Scientist: A binder here has to cover nonpolar side chains while satisfying the charged groups and backbone polar groups scattered among them. The target is small ribosomal subunit protein bS6, and the starting design is a 64-residue minibinder.

The target sequence is: MNLYETVYIIKQDVRPEELKPIEEKFENLLRLKKSSIEYKENWGLRNLAYKINKNKKGYYYFLVHNSDPDAVLELERNFKINENIIRFLTTKTNKIPKEPTPIMKAKIDKENTDRSTQEVELNEKEAK

The starting binder is: GTIEVSLDGEPLTLPLDEPYTKASGIILYVEPDKDDKDHAIILLAASEEDVKKNNGLKISVPLQ

Backbone model:
């Protein structure tokens, strides 16, 4: 068993109610292969820096899993045949994230700012 | 240094010193993560011009 990080991107035009079943399909496939999911992040709908198969946005998912190499091959085979998956990348790692990734951290900070009911003090600053 | 990845099911070894690698019809540009020396940033771009414009999908990955 090795530790892997997988990023996969679901195309924008997938209906919202179909996103969770797709995510669960891949997670269940890993569990069937006796993998364990150690960490995950949902980066949400983000602009692509370039168009992929007519898509300008995609749903980004981040997954850290402990798997045999055969499980990784099967997972990626299933990504490849699923028309809703426009890109995927897997890399071998040796540690589970101890804090949110920079992408997820920026998302959390933005959500906290919006929910802290911060009054409009000065709108000229947009950078965090 | 190098990074080992699987991109769209293709196994790749990405050198940090020569950042352009072509695989699966796209270009991978790899650079060190200046904010985290234990990580590298992989830019997946459609062309070298998109790399120069920093236009692509960025993923931060740990170094082996």

What do we know about this pair?

Colleague: The starting design has no reliably predicted position on the target. All structures and binding changes here come from computation, and none from laboratory measurement.

Scientist: The first candidate changes the binder's E to A at position 4, L to K at position 44 and A to P at position 45. What happens?

Colleague: It is predicted to impair binding. Neither design settles into a dependable pose, so contacts cannot explain why. All three positions lie in strands, where proline could disrupt backbone pairing, but that is only an inference.

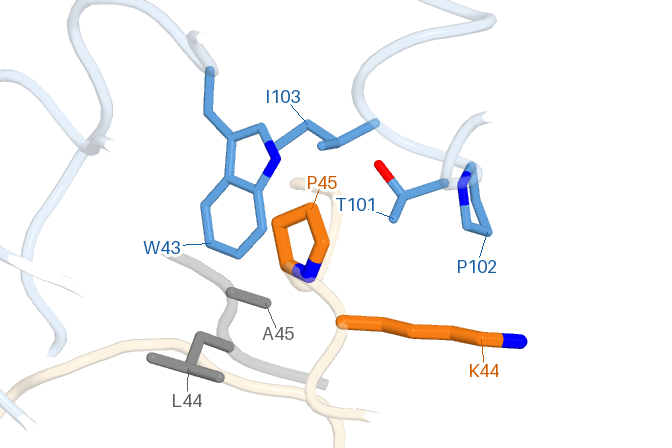
Binder mutations A to P at position 45 and L to K at position 44, with old side chains gray, new ones orange, and target W43, T101, P102 and I103 blue. Dashes in these pictures mark polar contacts in a single prediction; some don't hold up in repeat predictions, and the text doesn't count them.

Scientist: What about S to V at position 6, in the first strand, with A to I at position 46, in a loop?

Colleague: This pair is predicted to impair binding too. It adds nonpolar surface, but the placement stays too uncertain to interpret.

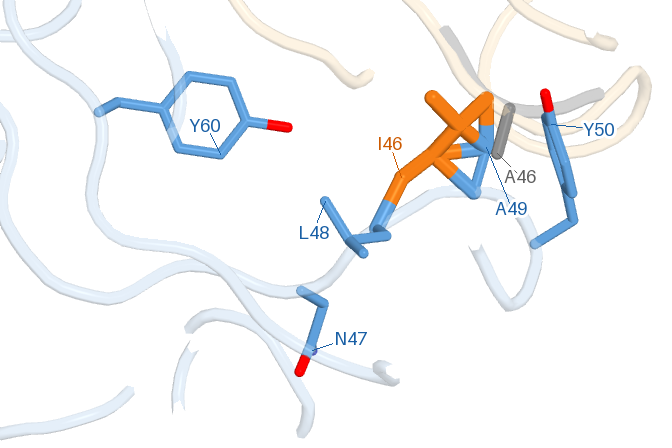
A to I at binder position 46, with target L48, A49 and Y50.

Scientist: And D to N at position 8, in a loop, with L to R at position 44?

Colleague: Again the prediction is impaired binding. The binder becomes more positive, but there is no trustworthy pose to show what those charges face.

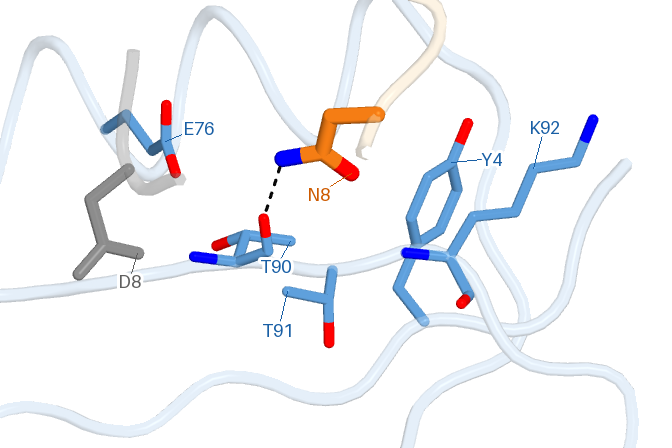
D to N at binder position 8, with target E76, T90, T91 and K92.

Scientist: Suppose we take D to E at position 8, L to Y at position 44 and Q to E at position 64, the chain's end.

Colleague: Those mutations are predicted to impair binding, still without usable contacts. The starting design remains the running best.

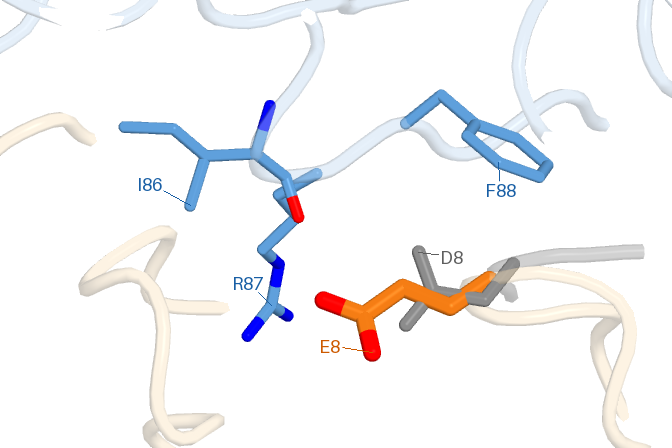
D to E at binder position 8, with target I86, R87 and F88.

Scientist: How do I to A at position 26 and I to L at position 59 fare?

Colleague: They are predicted to improve binding, and this candidate becomes the running best. A credible pose now emerges. The binder's A26, in the fourth strand, grazes target A49, Y50 and R87, while its L59, in the sixth, rests against target F62. Less bulk at 26 may let the chains approach, or leucine's shape may fit better at 59, but the effects cannot be separated.

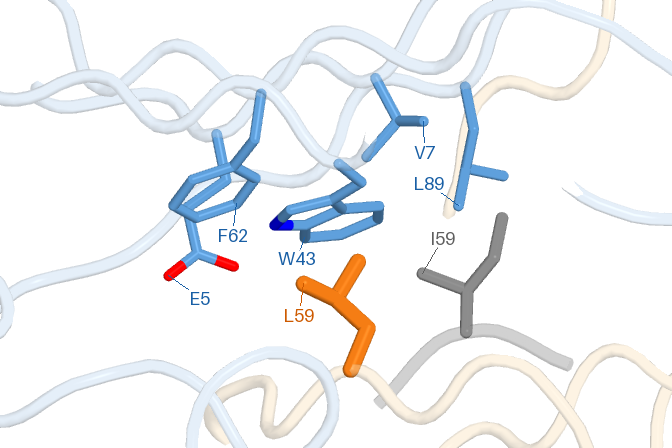
I to L at binder position 59, with target V7, W43, F62 and L89.

Scientist: Next come V to A at position 5 and S to D at position 24.

Colleague: The pair is predicted to improve binding, and both carry forward. The binder's loop residue S24 hydrogen bonds to target R87 through its backbone, whereas D24 forms a salt bridge with it. At position 5, valine's packing against target L89 and T91 gives way to light contact from alanine. The charge pairing plausibly outweighs that loss.

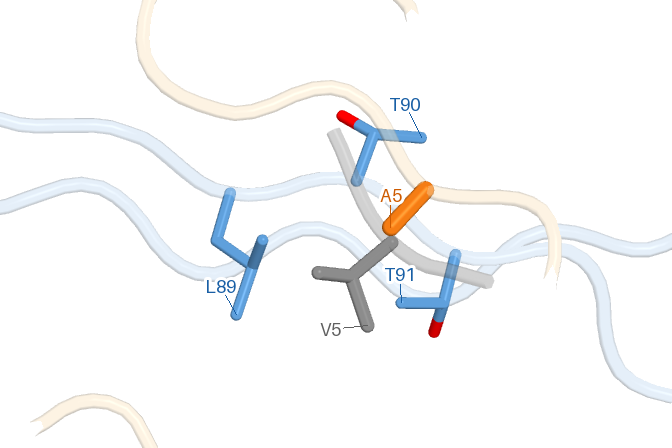
V to A at binder position 5, with target L89, T90 and T91.

Scientist: What follows from A to H at position 5 with L to K at position 57?

Colleague: That is predicted to impair binding severely, and the pose becomes unreliable. In the running best, A5 lightly touches target L89, T90 and T91, and loop residue L57 brushes target V7 and W43. Histidine may crowd the first spot, and lysine's charge may suit the nonpolar second one poorly.

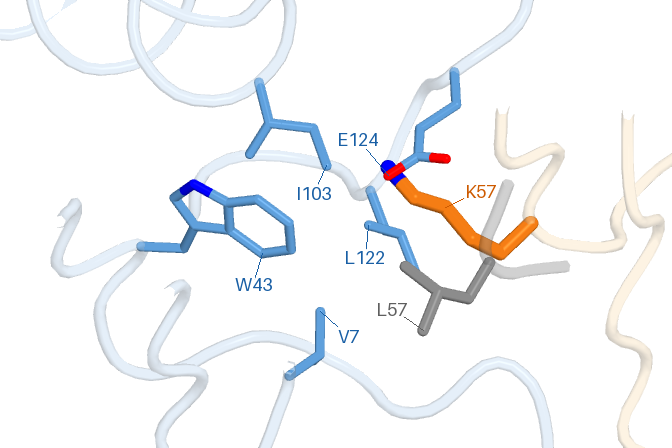
L to K at binder position 57, with target V7, W43 and I103.

Scientist: Now consider A to D at position 46, L to P at position 57 and P to V at position 62.

Colleague: These are predicted to improve binding greatly, giving a new running best with a shifted pose. The binder's P62 lies against target K92 and T93, while V62 keeps the K92 packing and adds a backbone-to-backbone hydrogen bond with it. Valine has the amide hydrogen that proline lacks, which may help the strands pair. Binder P57 nestles against target W43, Y60 and I103, where leucine makes only glancing contact with the target. Position 46 moves from target Y50 to L48 and A49.

Elsewhere, binder H39 gains hydrogen bonds to target T93 and the N94 backbone, and binder L59 reaches target L89, though binder D8 loses its packing on target F88. No single mutation can take the credit.

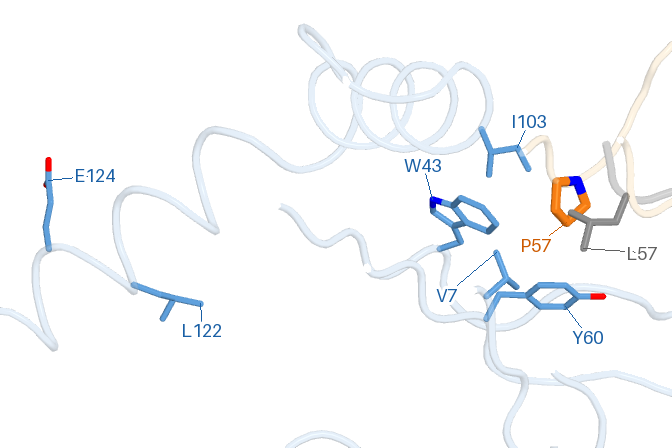
L to P at binder position 57, with target V7, W43, Y60 and I103.

Scientist: What of E to D at position 4, L to F at position 7 and K to E at position 22?

Colleague: Together they are predicted to impair binding, so none is kept. Position 4 still skims target T91, and position 7 still lies against target R87 and L89. Replacing binder K22 removes a like charge near target R87, though E22 finds no lasting partner, and binder P57 gains contact with target V7. These contacts do not explain the decline.

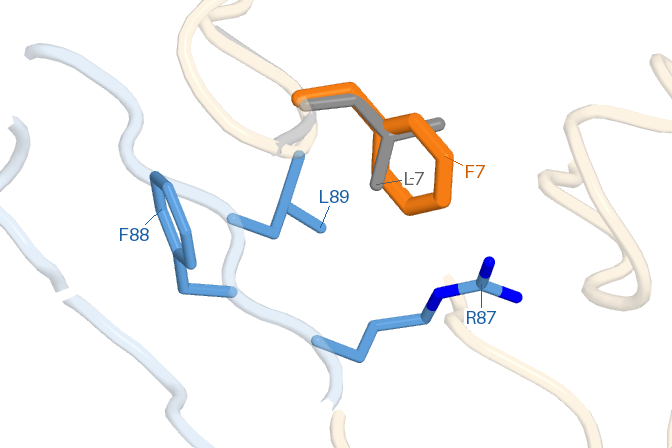
L to F at binder position 7, with target R87, F88 and L89.

Scientist: Another candidate combines L to F at position 7 with I to A at position 3 and D to L at position 24.

Colleague: This one is predicted to improve binding and becomes the running best. Position 24 gives up its salt bridge, and the leucine sits among target V7, I9, R87, F88 and L89, with its backbone hydrogen bonded to target Y60. Binder F7 keeps the partners of L7, and position 3 has no persistent contact either way, so covering that largely nonpolar patch seems the likeliest cause.

Other contacts shift as well. Binder K22 and A23 engage target Y50, and binder A5 settles against target L89. Binder L28, H39 and L44 lose interactions with target L89, T93 and R87, respectively.

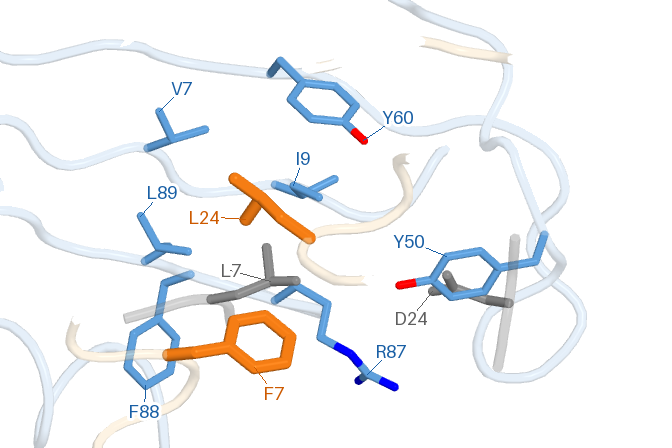
D to L at binder position 24 and L to F at position 7, with target V7, I9, Y60, R87, F88 and L89.

Scientist: And F to Y at position 7 with L to M at position 59?

Colleague: They are predicted to improve binding, and both join the running best. Binder Y7 preserves the ring's packing against target R87 and L89 and adds a hydrogen bond to R87. Position 59 exchanges target V7 and F62 for E5, V7 and L89. The hydroxyl may satisfy the arginine, and flexible methionine may follow the surface better.

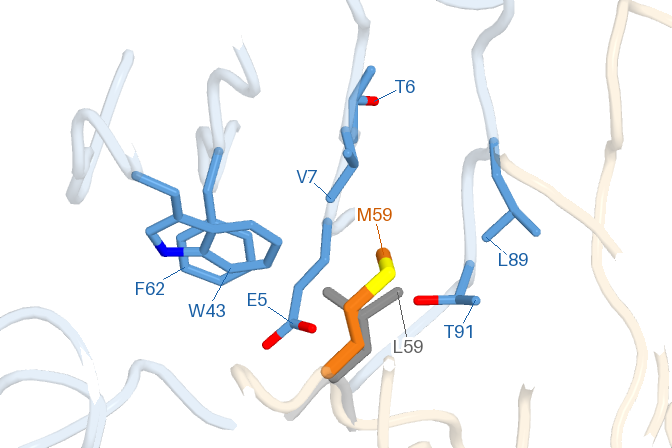
L to M at binder position 59, with target E5, V7, F62 and L89.

Scientist: What do A to R at position 23 and I to V at position 27 do?

Colleague: Predicted binding is essentially unchanged, and the running best stands. Position 23 hydrogen bonds to target Y50 through its backbone with either side chain, and position 27 only grazes target A49 in both designs. Neither side chain appears to contribute much.

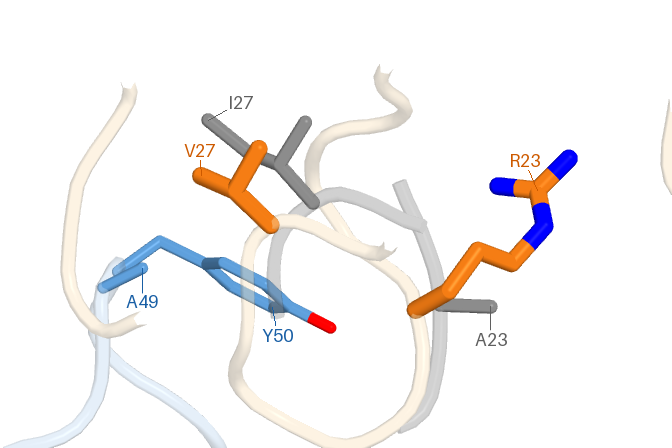
A to R at binder position 23 and I to V at position 27, with target A49 and Y50.

Scientist: How about A to W at position 5, G to W at position 25 and S to Y at position 60?

Colleague: They are predicted to impair binding sharply, leaving no dependable pose. In the running best, A5 sits against target L89, and the G25 backbone hydrogen bonds to target A49, Y50 and Y60. Binder S60 bonds through its backbone to target E5 and T91, and through its side chain to T93. Large rings probably obstruct such close approaches, though any of the three could be responsible.

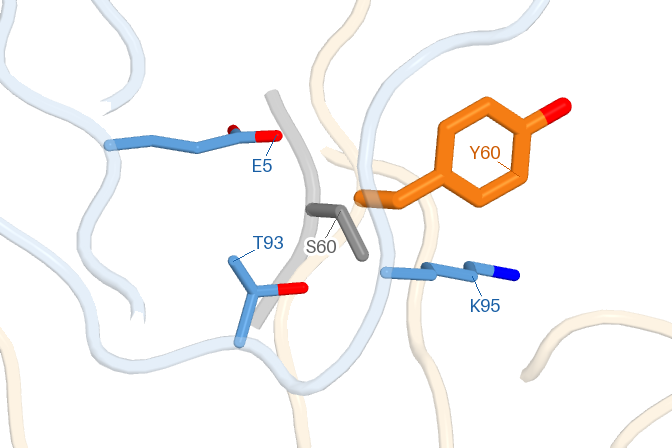
S to Y at binder position 60, with target E5, T93 and K95.

Scientist: Take I to V at position 27 again, now with V to P at position 62.

Colleague: This candidate is predicted to impair binding greatly. Binder P62 still touches target K92 but loses the backbone hydrogen bond, and binder V27 loses its faint contact. The salt bridge from binder D36 to target K95 disappears, as does binder H39's hold on target N94 and K95. Since V27 also occurs in a neutral candidate, proline is the stronger suspect.

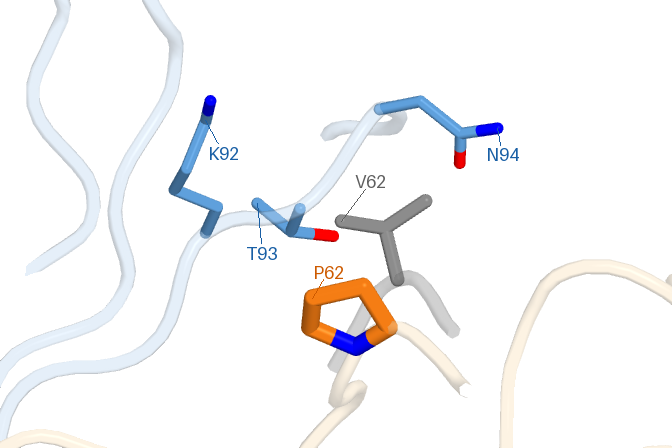
V to P at binder position 62, with target K92, T93 and N94.

Scientist: What happens with L to D at position 24 and L to R at position 28?

Colleague: Binding is predicted to be heavily impaired, and the placement becomes uncertain. The binder gives up L24's nonpolar packing and puts a charge where its L28 brushes target L89. Earlier designs hold a pose with D24, so aspartate alone may not explain this, and arginine may share the blame.

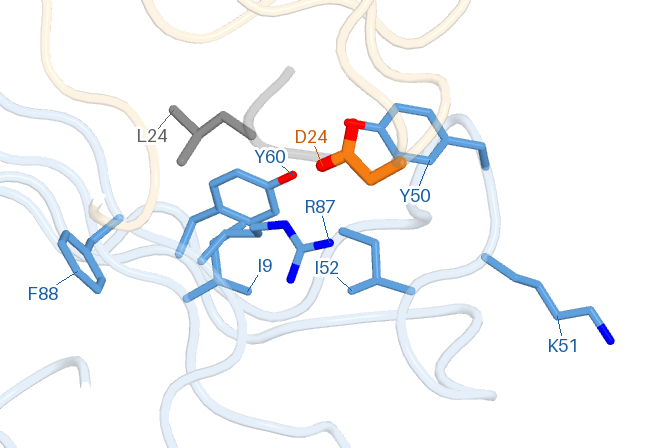
L to D at binder position 24, with target I9, Y60, R87 and F88.

Scientist: And S to I at position 6, G to Y at position 56 and V to Y at position 62?

Colleague: These are predicted to impair binding by a wide margin. Positions 6 and 62 keep their backbone bonds to target T90 and K92. However, binder I6 merely rests against target E76, where serine makes a hydrogen bond, and position 62 shifts its packing from target K92 to N94. Binder G56 skims target P102 and I103, and Y56 only P102. Binder S60 loses its bond to target T93, although binder H39 gains bonds to T93 and N94, and binder K58 meets target P102. Depriving E76 of a polar partner may be costly, but the cause is not isolated.

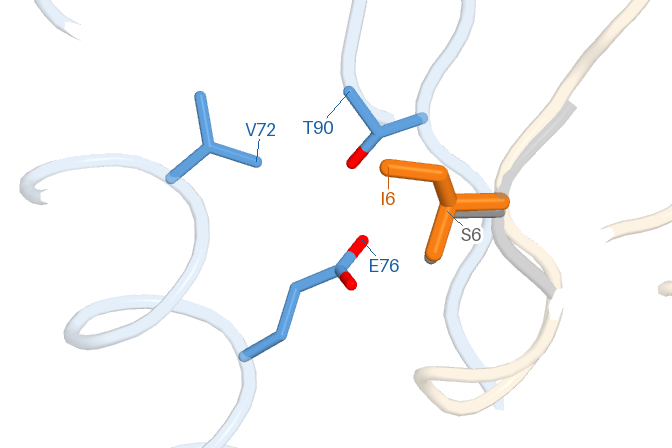
S to I at binder position 6, with target V72, E76 and T90.

Scientist: Which design comes out best overall?

Colleague: The one that introduces Y7 and M59, which also carries A3, A5, L24, A26, D46, P57 and V62. Together these mutations are predicted to improve binding greatly over the start.

Its sequence is: GTAEASYDGEPLTLPLDEPYTKALGAILYVEPDKDDKDHAIILLADSEEDVKKNNGPKMSVVLQ

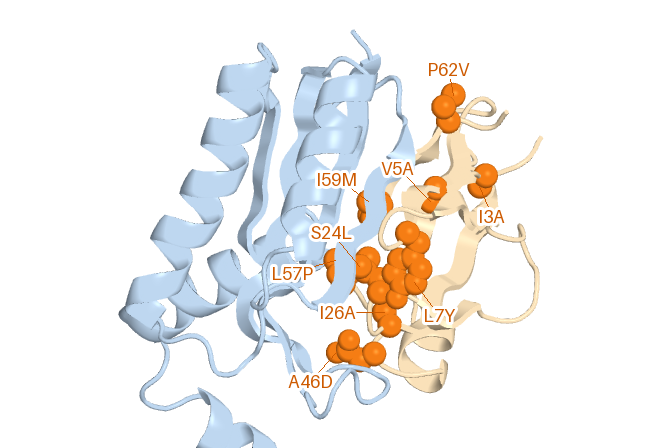
The whole final complex, with the target pale blue, the binder pale orange and side chains that differ from the start as orange spheres.

Scientist: So what does this target want from a binder?

Colleague: The predictions favor backbone pairing, with binder S6, D8 and V62 bonding to target T90, F88 and K92, and binder G25 to target A49. They also favor nonpolar side chains in particular places: leucine at 24 against target V7, I9, F88 and L89, proline at 57 against W43 and I103, and methionine at 59 against V7 and L89.

Polar groups complete the modelled interface. Binder Y7 and D8 engage target R87, and binder S6 and S60 bond to target E76 and T93. Binder D46 pairs with target R46, while binder D33, D36 and H39 gather around target K95.

The predictions disfavor proline at 62, large rings at 5, 25 and 60, loss of the hydroxyl at 6, and charges in place of the nonpolar residues at 24, 28 and 57. Each warning comes from mutations made in combination, so each remains an inference about the individual position.